A nanobody against a bacterial SnoaL-like domain-containing protein

The surface covered on this bacterial SnoaL-like domain-containing protein comprised an alanine-rich helix, a proline-rich loop and several strands bearing aromatic and aliphatic side chains. It was largely nonpolar, with scattered arginines and aspartates. All structures and outcomes described here were computed, and none was measured in an experiment.

Target sequence: MSLNAFDRLALADLVHLYASAVDDRRFDDVVELFTETAELRLPDPPRSLEPVHRHHGRDGVRAAMAALAAVNRTEHAIVGEVYAARDDDSDYALGRITCIAHHWSVSGEQITDLVWHLRYDDEYLRTRAGWRIHGRALTINAIETRSVRRLRGRP

Starting nanobody: QVQLVESGGGMVQPGGSLRLSCAASGFTIKDYAMHWVRRAPGKGPEWVSTIAGEDDDTYYADSVKGRFTISRDNAKNTLYLQMNSLKPEDTALYYCAKQGEFGILYPLEMDYWGQGTQVTVSS

The predicted pose of the binder on its target:
């Protein structure tokens, strides 16, 4: 069974809204994209590129978002999206999302881009308020560091 | 070398207050996100609060919001946690933690933590 067209569009909107809200530092908006009991599983680079740290609930999401405030800018480029329904539960969906995440930092005169080539393995639940992220496991496939000539100032 | 030294813990009754301090050396705290994390007996680490960025934006776990206040004095290179309206469930060993340079994620590595200061809330 595949998702109907409306649900696929809604899930895509949810995934892209996450990227937009994170990059705009609208962290209260990011938290609202998750269910109250959601689990965010994150890697621990460079030690582990697999999702080894569990962040439970909205406080877990807030902690992860607070860590991103340490870098000057981010850009989460969503470059691949595959969604699947569960045949036995129309309120439950899965996603495999490919993302290239840029993290720009300024240290003295040096500007660097820490690039994560990553995958989200997502679980979504349909709530009364619409689809929400119920689980997100982040796996890094590769990390690059790049020099950057110019960075537009903080939002 | 990076060093973080927590102090200010102690025993208090429910409803009481404590102010924790974290003296940092070997780096400039204004350049990093700084965290308070706690570990209750028999539990894993629990994020409490973060301060980050040039504007000192602050973030709190739901369980402490409205009761705890994180701050830092960049001239003294010191991080603080003001804890008000303390509850028995706040009993824990409290650590300050420096955000790691490779991890943009919440740092749980012991290399970036102090030794901790004990807070005990009991009637």
């Amino acid at each position: 069974m595949s998702l109907n067209a409306f649900d696929r569009l809604a899930l895509a909107d949810l995934v892209h809204l996450y990227a937009s809200a994170v990059d705009d530092r609208r962290f209260d908006d990011v938290v609202e994209l998750f269910t109250e009991t959601a689990e965010l599983r994150l890697p621990d680079p460079p030690r582990s590129l697999e999702p080894v740290h569990r962040h439970h609930g909205r406080d877990g999401v807030r902690a992860a978002m607070a860590a991103l405030a340490a870098v000057n800018r981010t850009e989460h480029a969503i470059v691949g999206e595959v969604y699947a329904a569960r045949d036995d539960d129309s309120d439950y969906a899965l996603g495999r999302i490919t993302c290239i995440a840029h993290h720009w930092s300024v240290s003295g005169e040096q500007i660097t881009d820490l690039v994560w080539h990553l995958r989200y393995d997502d679980e979504y639940l349909r709530t009364r308020a619409g689809w929400r992220i119920h689980g997100r496991a982040l796996t890094i496939n590769a990390i690059e560091t790049r020099s950057v000539r110019r960075l537009r100032g903080r939002p | 070398q990076v060093q973080l030294v927590e102090s200010g813990g102690g025993m208090v009754q429910p409803g009481g207050s404590l102010r924790l301090s974290c003296a940092a050396s070997g780096f400039t705290i204004k350049d990093y996100a700084m965290h308070w994390v706690r570990r209750a007996p028999g539990k894993g680490p629990e994020w409490v609060s973060t301060i980050a960025g040039e504007d000192d934006d602050t973030y709190y776990a739901d369980s402490v919001k409205g009761r705890f206040t994180i701050s830092r004095d960049n001239a003294k290179n010191t991080l603080y946690l003001q804890m008000n309206s303390l509850k028995p469930e706040d009993t824990a060993l409290y650590y300050c933690a420096k955000q790691g340079e490779f991890g943009i994620l919440y740092p749980l590595e012991m290399d970036y933590w102090g030794q901790g200061t004990q807070v005990t809330v009991s009637s």

Residues are numbered sequentially along each chain, without an antibody scheme. At the start, the binder's W47, T50, A52 and Y59 lay along the target helix from R62 to A69. In CDR3, F102, I104 and L105 met the target's prolines and strands, while binder D55, D62 and E109 formed salt bridges with target R154, R62 and R47, respectively. Each mutant was made from the incumbent, the best design up to that point, and compared with it.

G103R/Y106F changed two CDR3 residues: G103 grazed target P45, and Y106 grazed target A67. The predicted effect was neutral, and the starting design stayed. R103 paired with target D44 but also approached target R47, while F106 settled against target H55 and A63. Binder I104 gained target W116, and binder A52 lost target A69. Gains and losses may have cancelled.

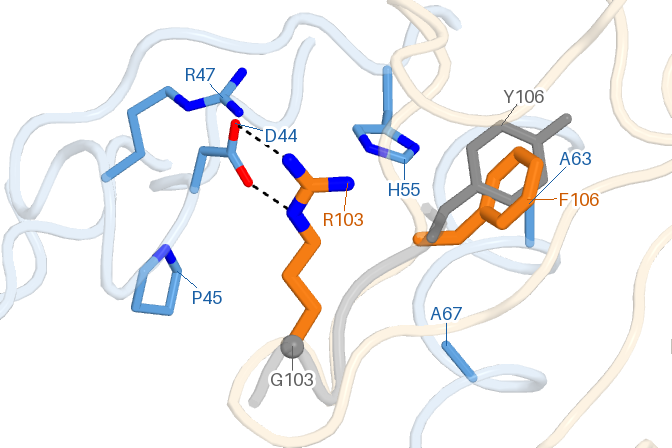
G103R/Y106F is shown near target D44, P45, R47, H55, A63 and A67, with old side chains gray, new ones orange and target residues blue. The close-ups each come from a single predicted structure, whose polar contacts are dashed; the description keeps to bonds found in a majority of the models.

Y59R/F102N replaced two aromatics, the CDR2 tyrosine covering target F27, A66 and A69 and the CDR3 phenylalanine against target P45 and P46. The mutant ranked far worse and could not be placed reliably. Polar side chains probably suited these nonpolar patches poorly, though either mutation could have been responsible.

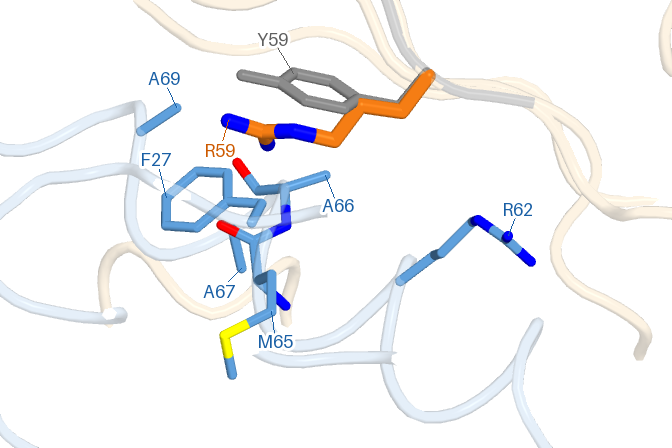
Y59R is shown with target F27, R62, A66 and A69.

A52I/L108D enlarged a CDR2 alanine resting on target A69 and charged a CDR3 position that had no consistent target contact. It underperformed by a wide margin in silico, yielding no dependable binding mode. A branched isoleucine may have been too bulky so near the helix, but the aspartate was not tested separately.

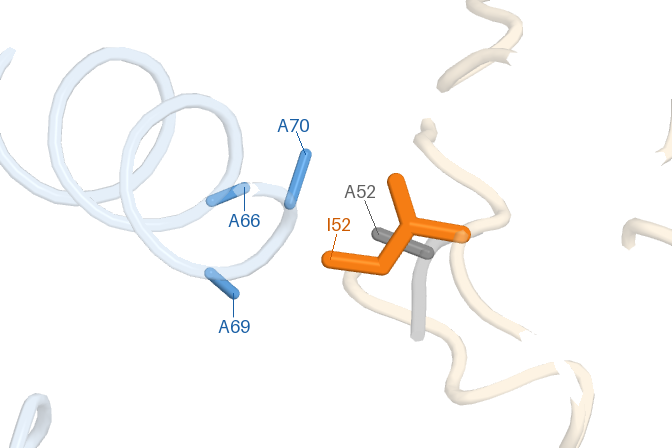
A52I is shown beside target A66, A69 and A70.

F102Y/Y106I added a hydroxyl to the ring on target P45 and P46 and replaced the tyrosine brushing target A67. The mutant ranked better and became the incumbent. Y102 kept both prolines and reached target L114 and I143, while I106 met target A63. Binder I104 also gained target W116, and binder L105 gained target P45, suggesting that CDR3 as a whole sat more snugly on the nonpolar surface.

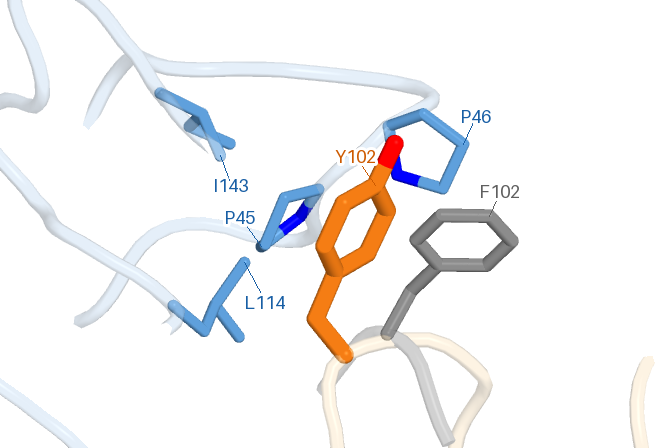
F102Y is shown among target P45, P46, L114 and I143.

Y102F/D111L removed that hydroxyl from the ring contacting target P45, P46, L114 and I143, and replaced a CDR3 aspartate now paired with target R47. The predicted effect was negative. F102 no longer reached I143, and L111 made no lasting contact. The lost salt bridge and the reduced packing could both have contributed.

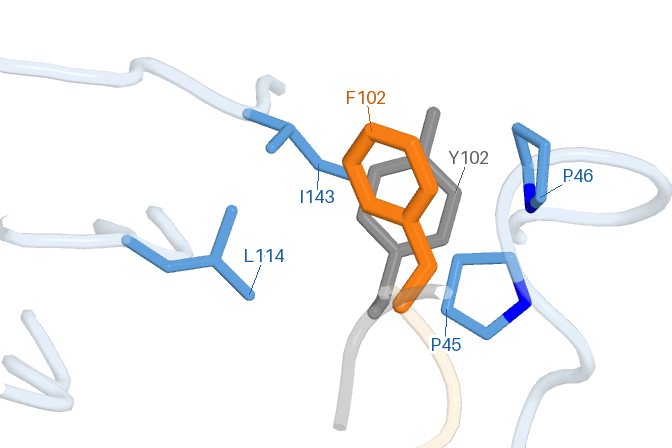
Y102F is shown against target P45, P46, L114 and I143.

A33V/E101L altered a CDR1 alanine lying on target A70 and a CDR3 glutamate with no regular partner on the target. The pair ranked far worse, and its placement was uncertain. Valine may have crowded a close alanine-to-alanine contact, or losing the glutamate may have disturbed CDR3.

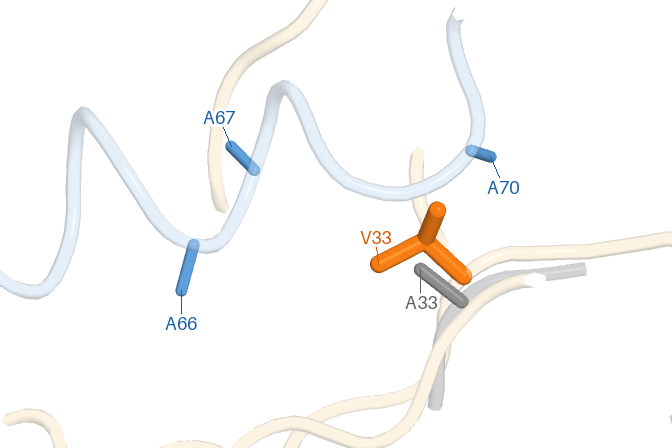
A33V is shown next to target A66, A67 and A70.

G103I/Y112H changed two lightly engaged CDR3 residues, G103 near target A67, A70 and V71, and Y112 near target D44 and R47. This mutant underperformed in silico. No trustworthy complex emerged, so contacts could not explain the result. Glycine permits backbone turns that isoleucine resists, but arginine had been tolerated there in an earlier background, so glycine was not always required.

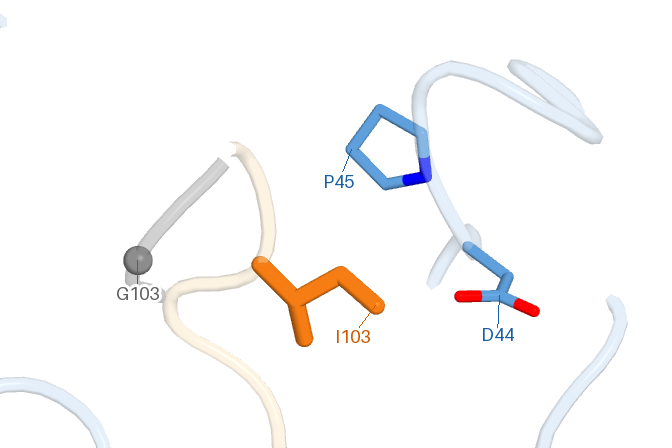
G103I is shown with target D44 and P45.

Q99N/M110S shortened a CDR3 glutamine that hydrogen-bonded to the backbone of target A67 and leaned on target A70, and replaced a methionine with no persistent target contact. It outperformed the incumbent by a large margin in silico and took its place. N99 kept the hydrogen bond without the A70 contact, and S110 remained unengaged. Binder H35 gained target A67 and binder E101 gained target P46, while binder D62 lost its packing against target D59. The shorter amide may have drawn the binder closer, or serine may have let CDR3 settle differently; the two effects were not separated.

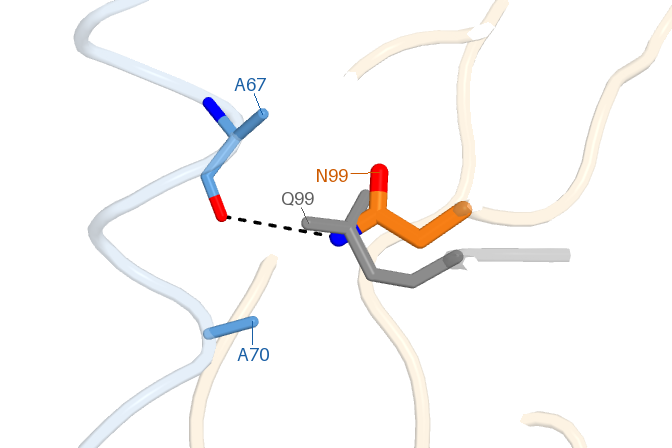
Q99N is shown beside target A67 and A70.

Y102F/S110L took the hydroxyl off the ring lying against target P45, P46, L114 and I143, and put leucine in place of the unengaged serine. It ranked worse. F102 retained all four partners and L110 found none, but binder L105 lost target L42. A subtle shift of CDR3, caused by either mutation, was a plausible explanation.

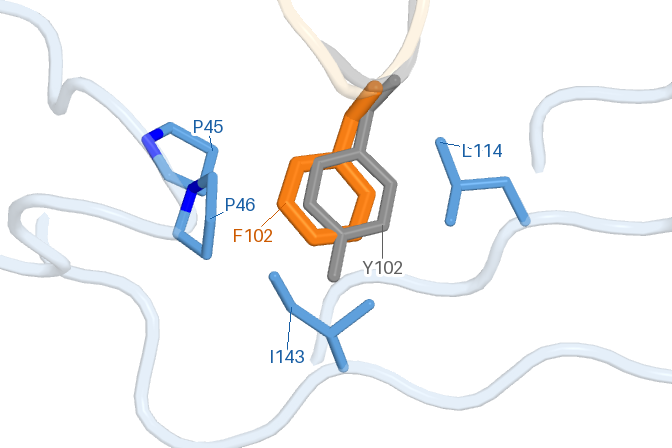
Y102F is shown with target P45, P46, L114 and I143.

A52F/I106Y introduced rings where the binder's alanine met target A69 and its isoleucine met target A63 and A67. The predicted effect was strongly negative, with no well-defined complex. Crowding against the helix seemed likely. Tyrosine had occupied position 106 at the start, however, so any difficulty it caused presumably depended on the surrounding mutations.

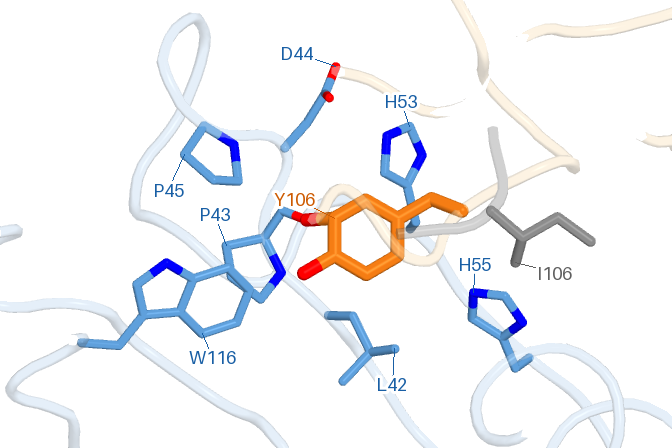
I106Y is shown near target L42, P43, H53, H55 and W116.

Y59I/L108F exchanged the CDR2 ring on target F27, A66 and A69 for an aliphatic side chain, and enlarged a CDR3 leucine that by now touched target H55. The mutant ranked far worse. I59 lost A69, while F108 added target H53. Binder W47 and I104 gained target A66 and L114, respectively, but the D55 salt bridge to target R154 disappeared, as did the contacts of H35 with target A67 and E101 with target P46. The binder appeared to have shifted, giving up more than the new packing repaid.

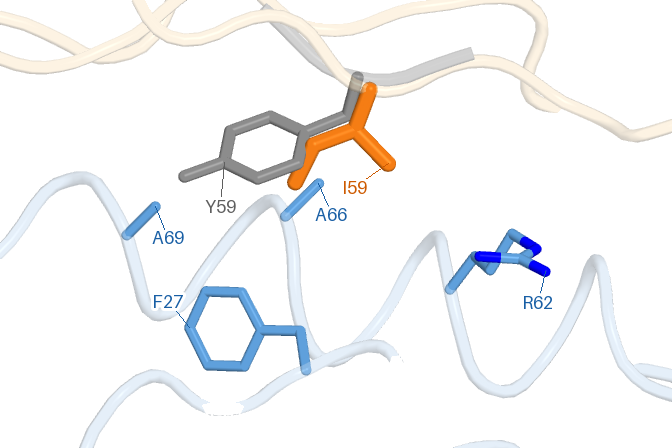
Y59I is shown against target F27, R62, A66 and A69.

G53A/E109L added a methyl group to a CDR2 glycine skimming target A69 and A70, and replaced a CDR3 glutamate resting on target H53. It underperformed heavily in silico, and its position on the target was unresolved. There may have been little room beside the helix, or leucine may have been a poor partner for the polar histidine.

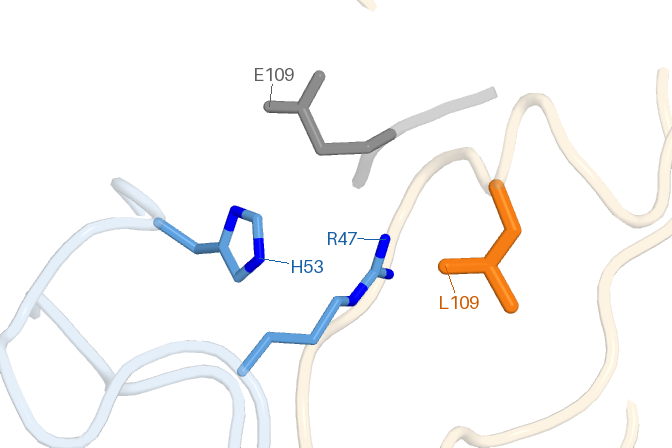
E109L is shown with target R47 and H53.

I106W/D111S changed the CDR3 isoleucine on target A63 and A67 together with the aspartate bridging to target R47. The predicted effect was large and negative, and no credible arrangement was found. The indole may have been too large for the space, and serine could not replace the aspartate's charge.

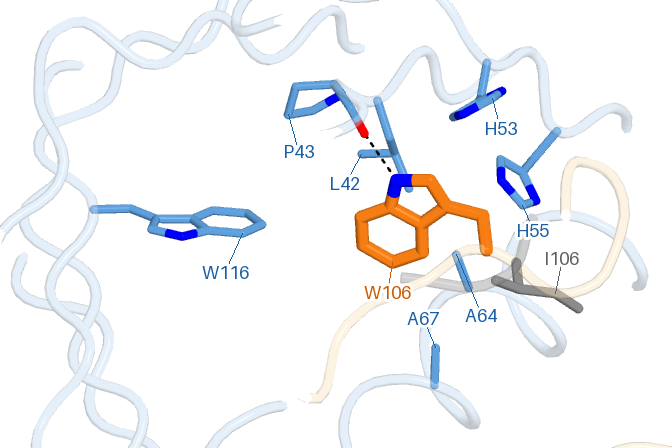
I106W is shown among target L42, H53, H55, A67 and W116.

Y59K/N99H replaced the tyrosine spanning target F27, A66 and A69 and the asparagine bonded to the backbone of target A67. It ranked far worse, without a reliable model of the complex. Lysine probably brought an unwelcome charge to a nonpolar patch, and histidine may not have reproduced the amide's hydrogen bond.

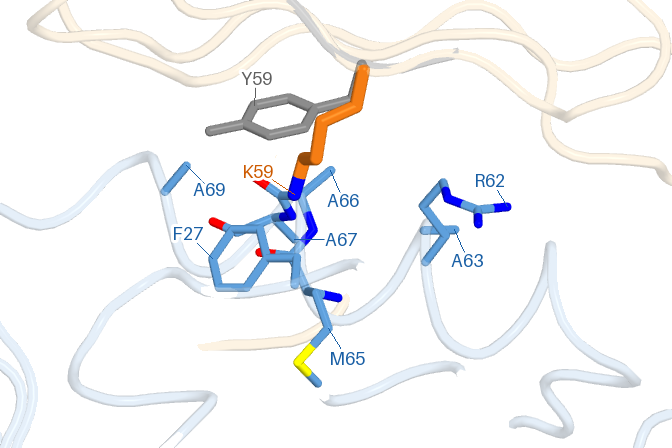
Y59K is shown near target F27, R62, A66 and A69.

I106Y/E109S put a tyrosine where isoleucine contacted target A63 and A67, and a serine where glutamate contacted target H53. The mutant underperformed greatly in silico and had no clear orientation on the target. Bulk at 106 may again have been unsuitable in this background, although the lost glutamate was an equally possible cause.

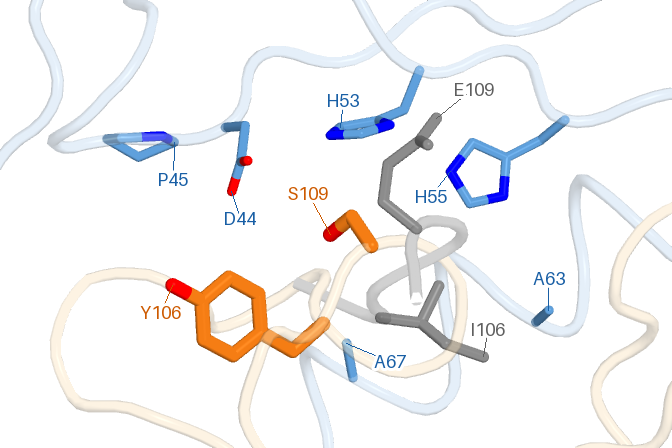
I106Y/E109S is shown with target D44, P45, H53, H55, A63 and A67.

H35L/I106V changed a CDR1 histidine on target A67 and trimmed one carbon from the isoleucine on target A63 and A67. The predicted effect was strongly negative, leaving the binding geometry in doubt. Both residues had shared A67, so altering them together may have loosened the fit around it.

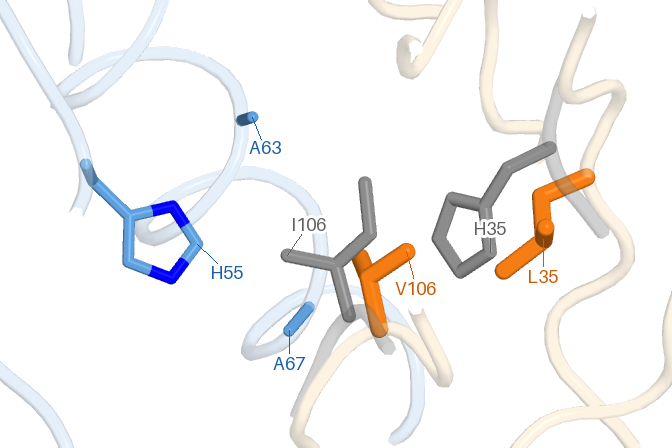
H35L/I106V is shown beside target H55, A63 and A67.

The best design overall was the incumbent carrying Q99N/F102Y/Y106I/M110S, all in CDR3. It ranked far better than the starting nanobody, and its interface was predicted with moderate confidence.

Final sequence: QVQLVESGGGMVQPGGSLRLSCAASGFTIKDYAMHWVRRAPGKGPEWVSTIAGEDDDTYYADSVKGRFTISRDNAKNTLYLQMNSLKPEDTALYYCAKNGEYGILIPLESDYWGQGTQVTVSS

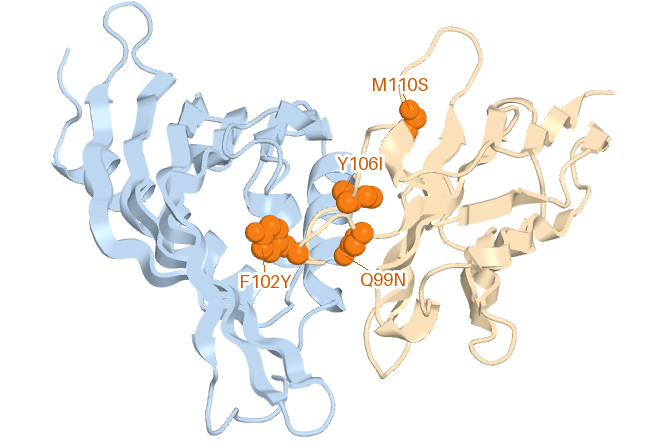
The whole final complex is shown with the target pale blue, the binder pale orange and the side chains that differ from the start as orange spheres.

The predictions favored a binder that fitted closely along the target's alanine-rich helix and spread a nonpolar CDR3 over its prolines and strands. On the helix, that meant aromatics at binder positions 47 and 59, small residues at 33, 52 and 53, histidine at 35, isoleucine at 106, and a short amide at 99 bonded to the backbone of target A67, accompanied by serine at 110. Over the prolines and strands, it meant aliphatic side chains at binder 104 and 105 and tyrosine at 102, which ranked ahead of phenylalanine in three different pairings. Binder aspartates at 55 and 57 met target R154, while those at 62 and 111 met target R62 and R47.

The changes to avoid, by the same predictions, were charged or aliphatic replacements for binder Y59, added bulk beside the helix, large rings at 106 in the final CDR3, and loss of the acids at 109 and 111. Every mutant carried two mutations, and positions such as 47, 104 and 105 were never varied, so each single-position preference remained an inference.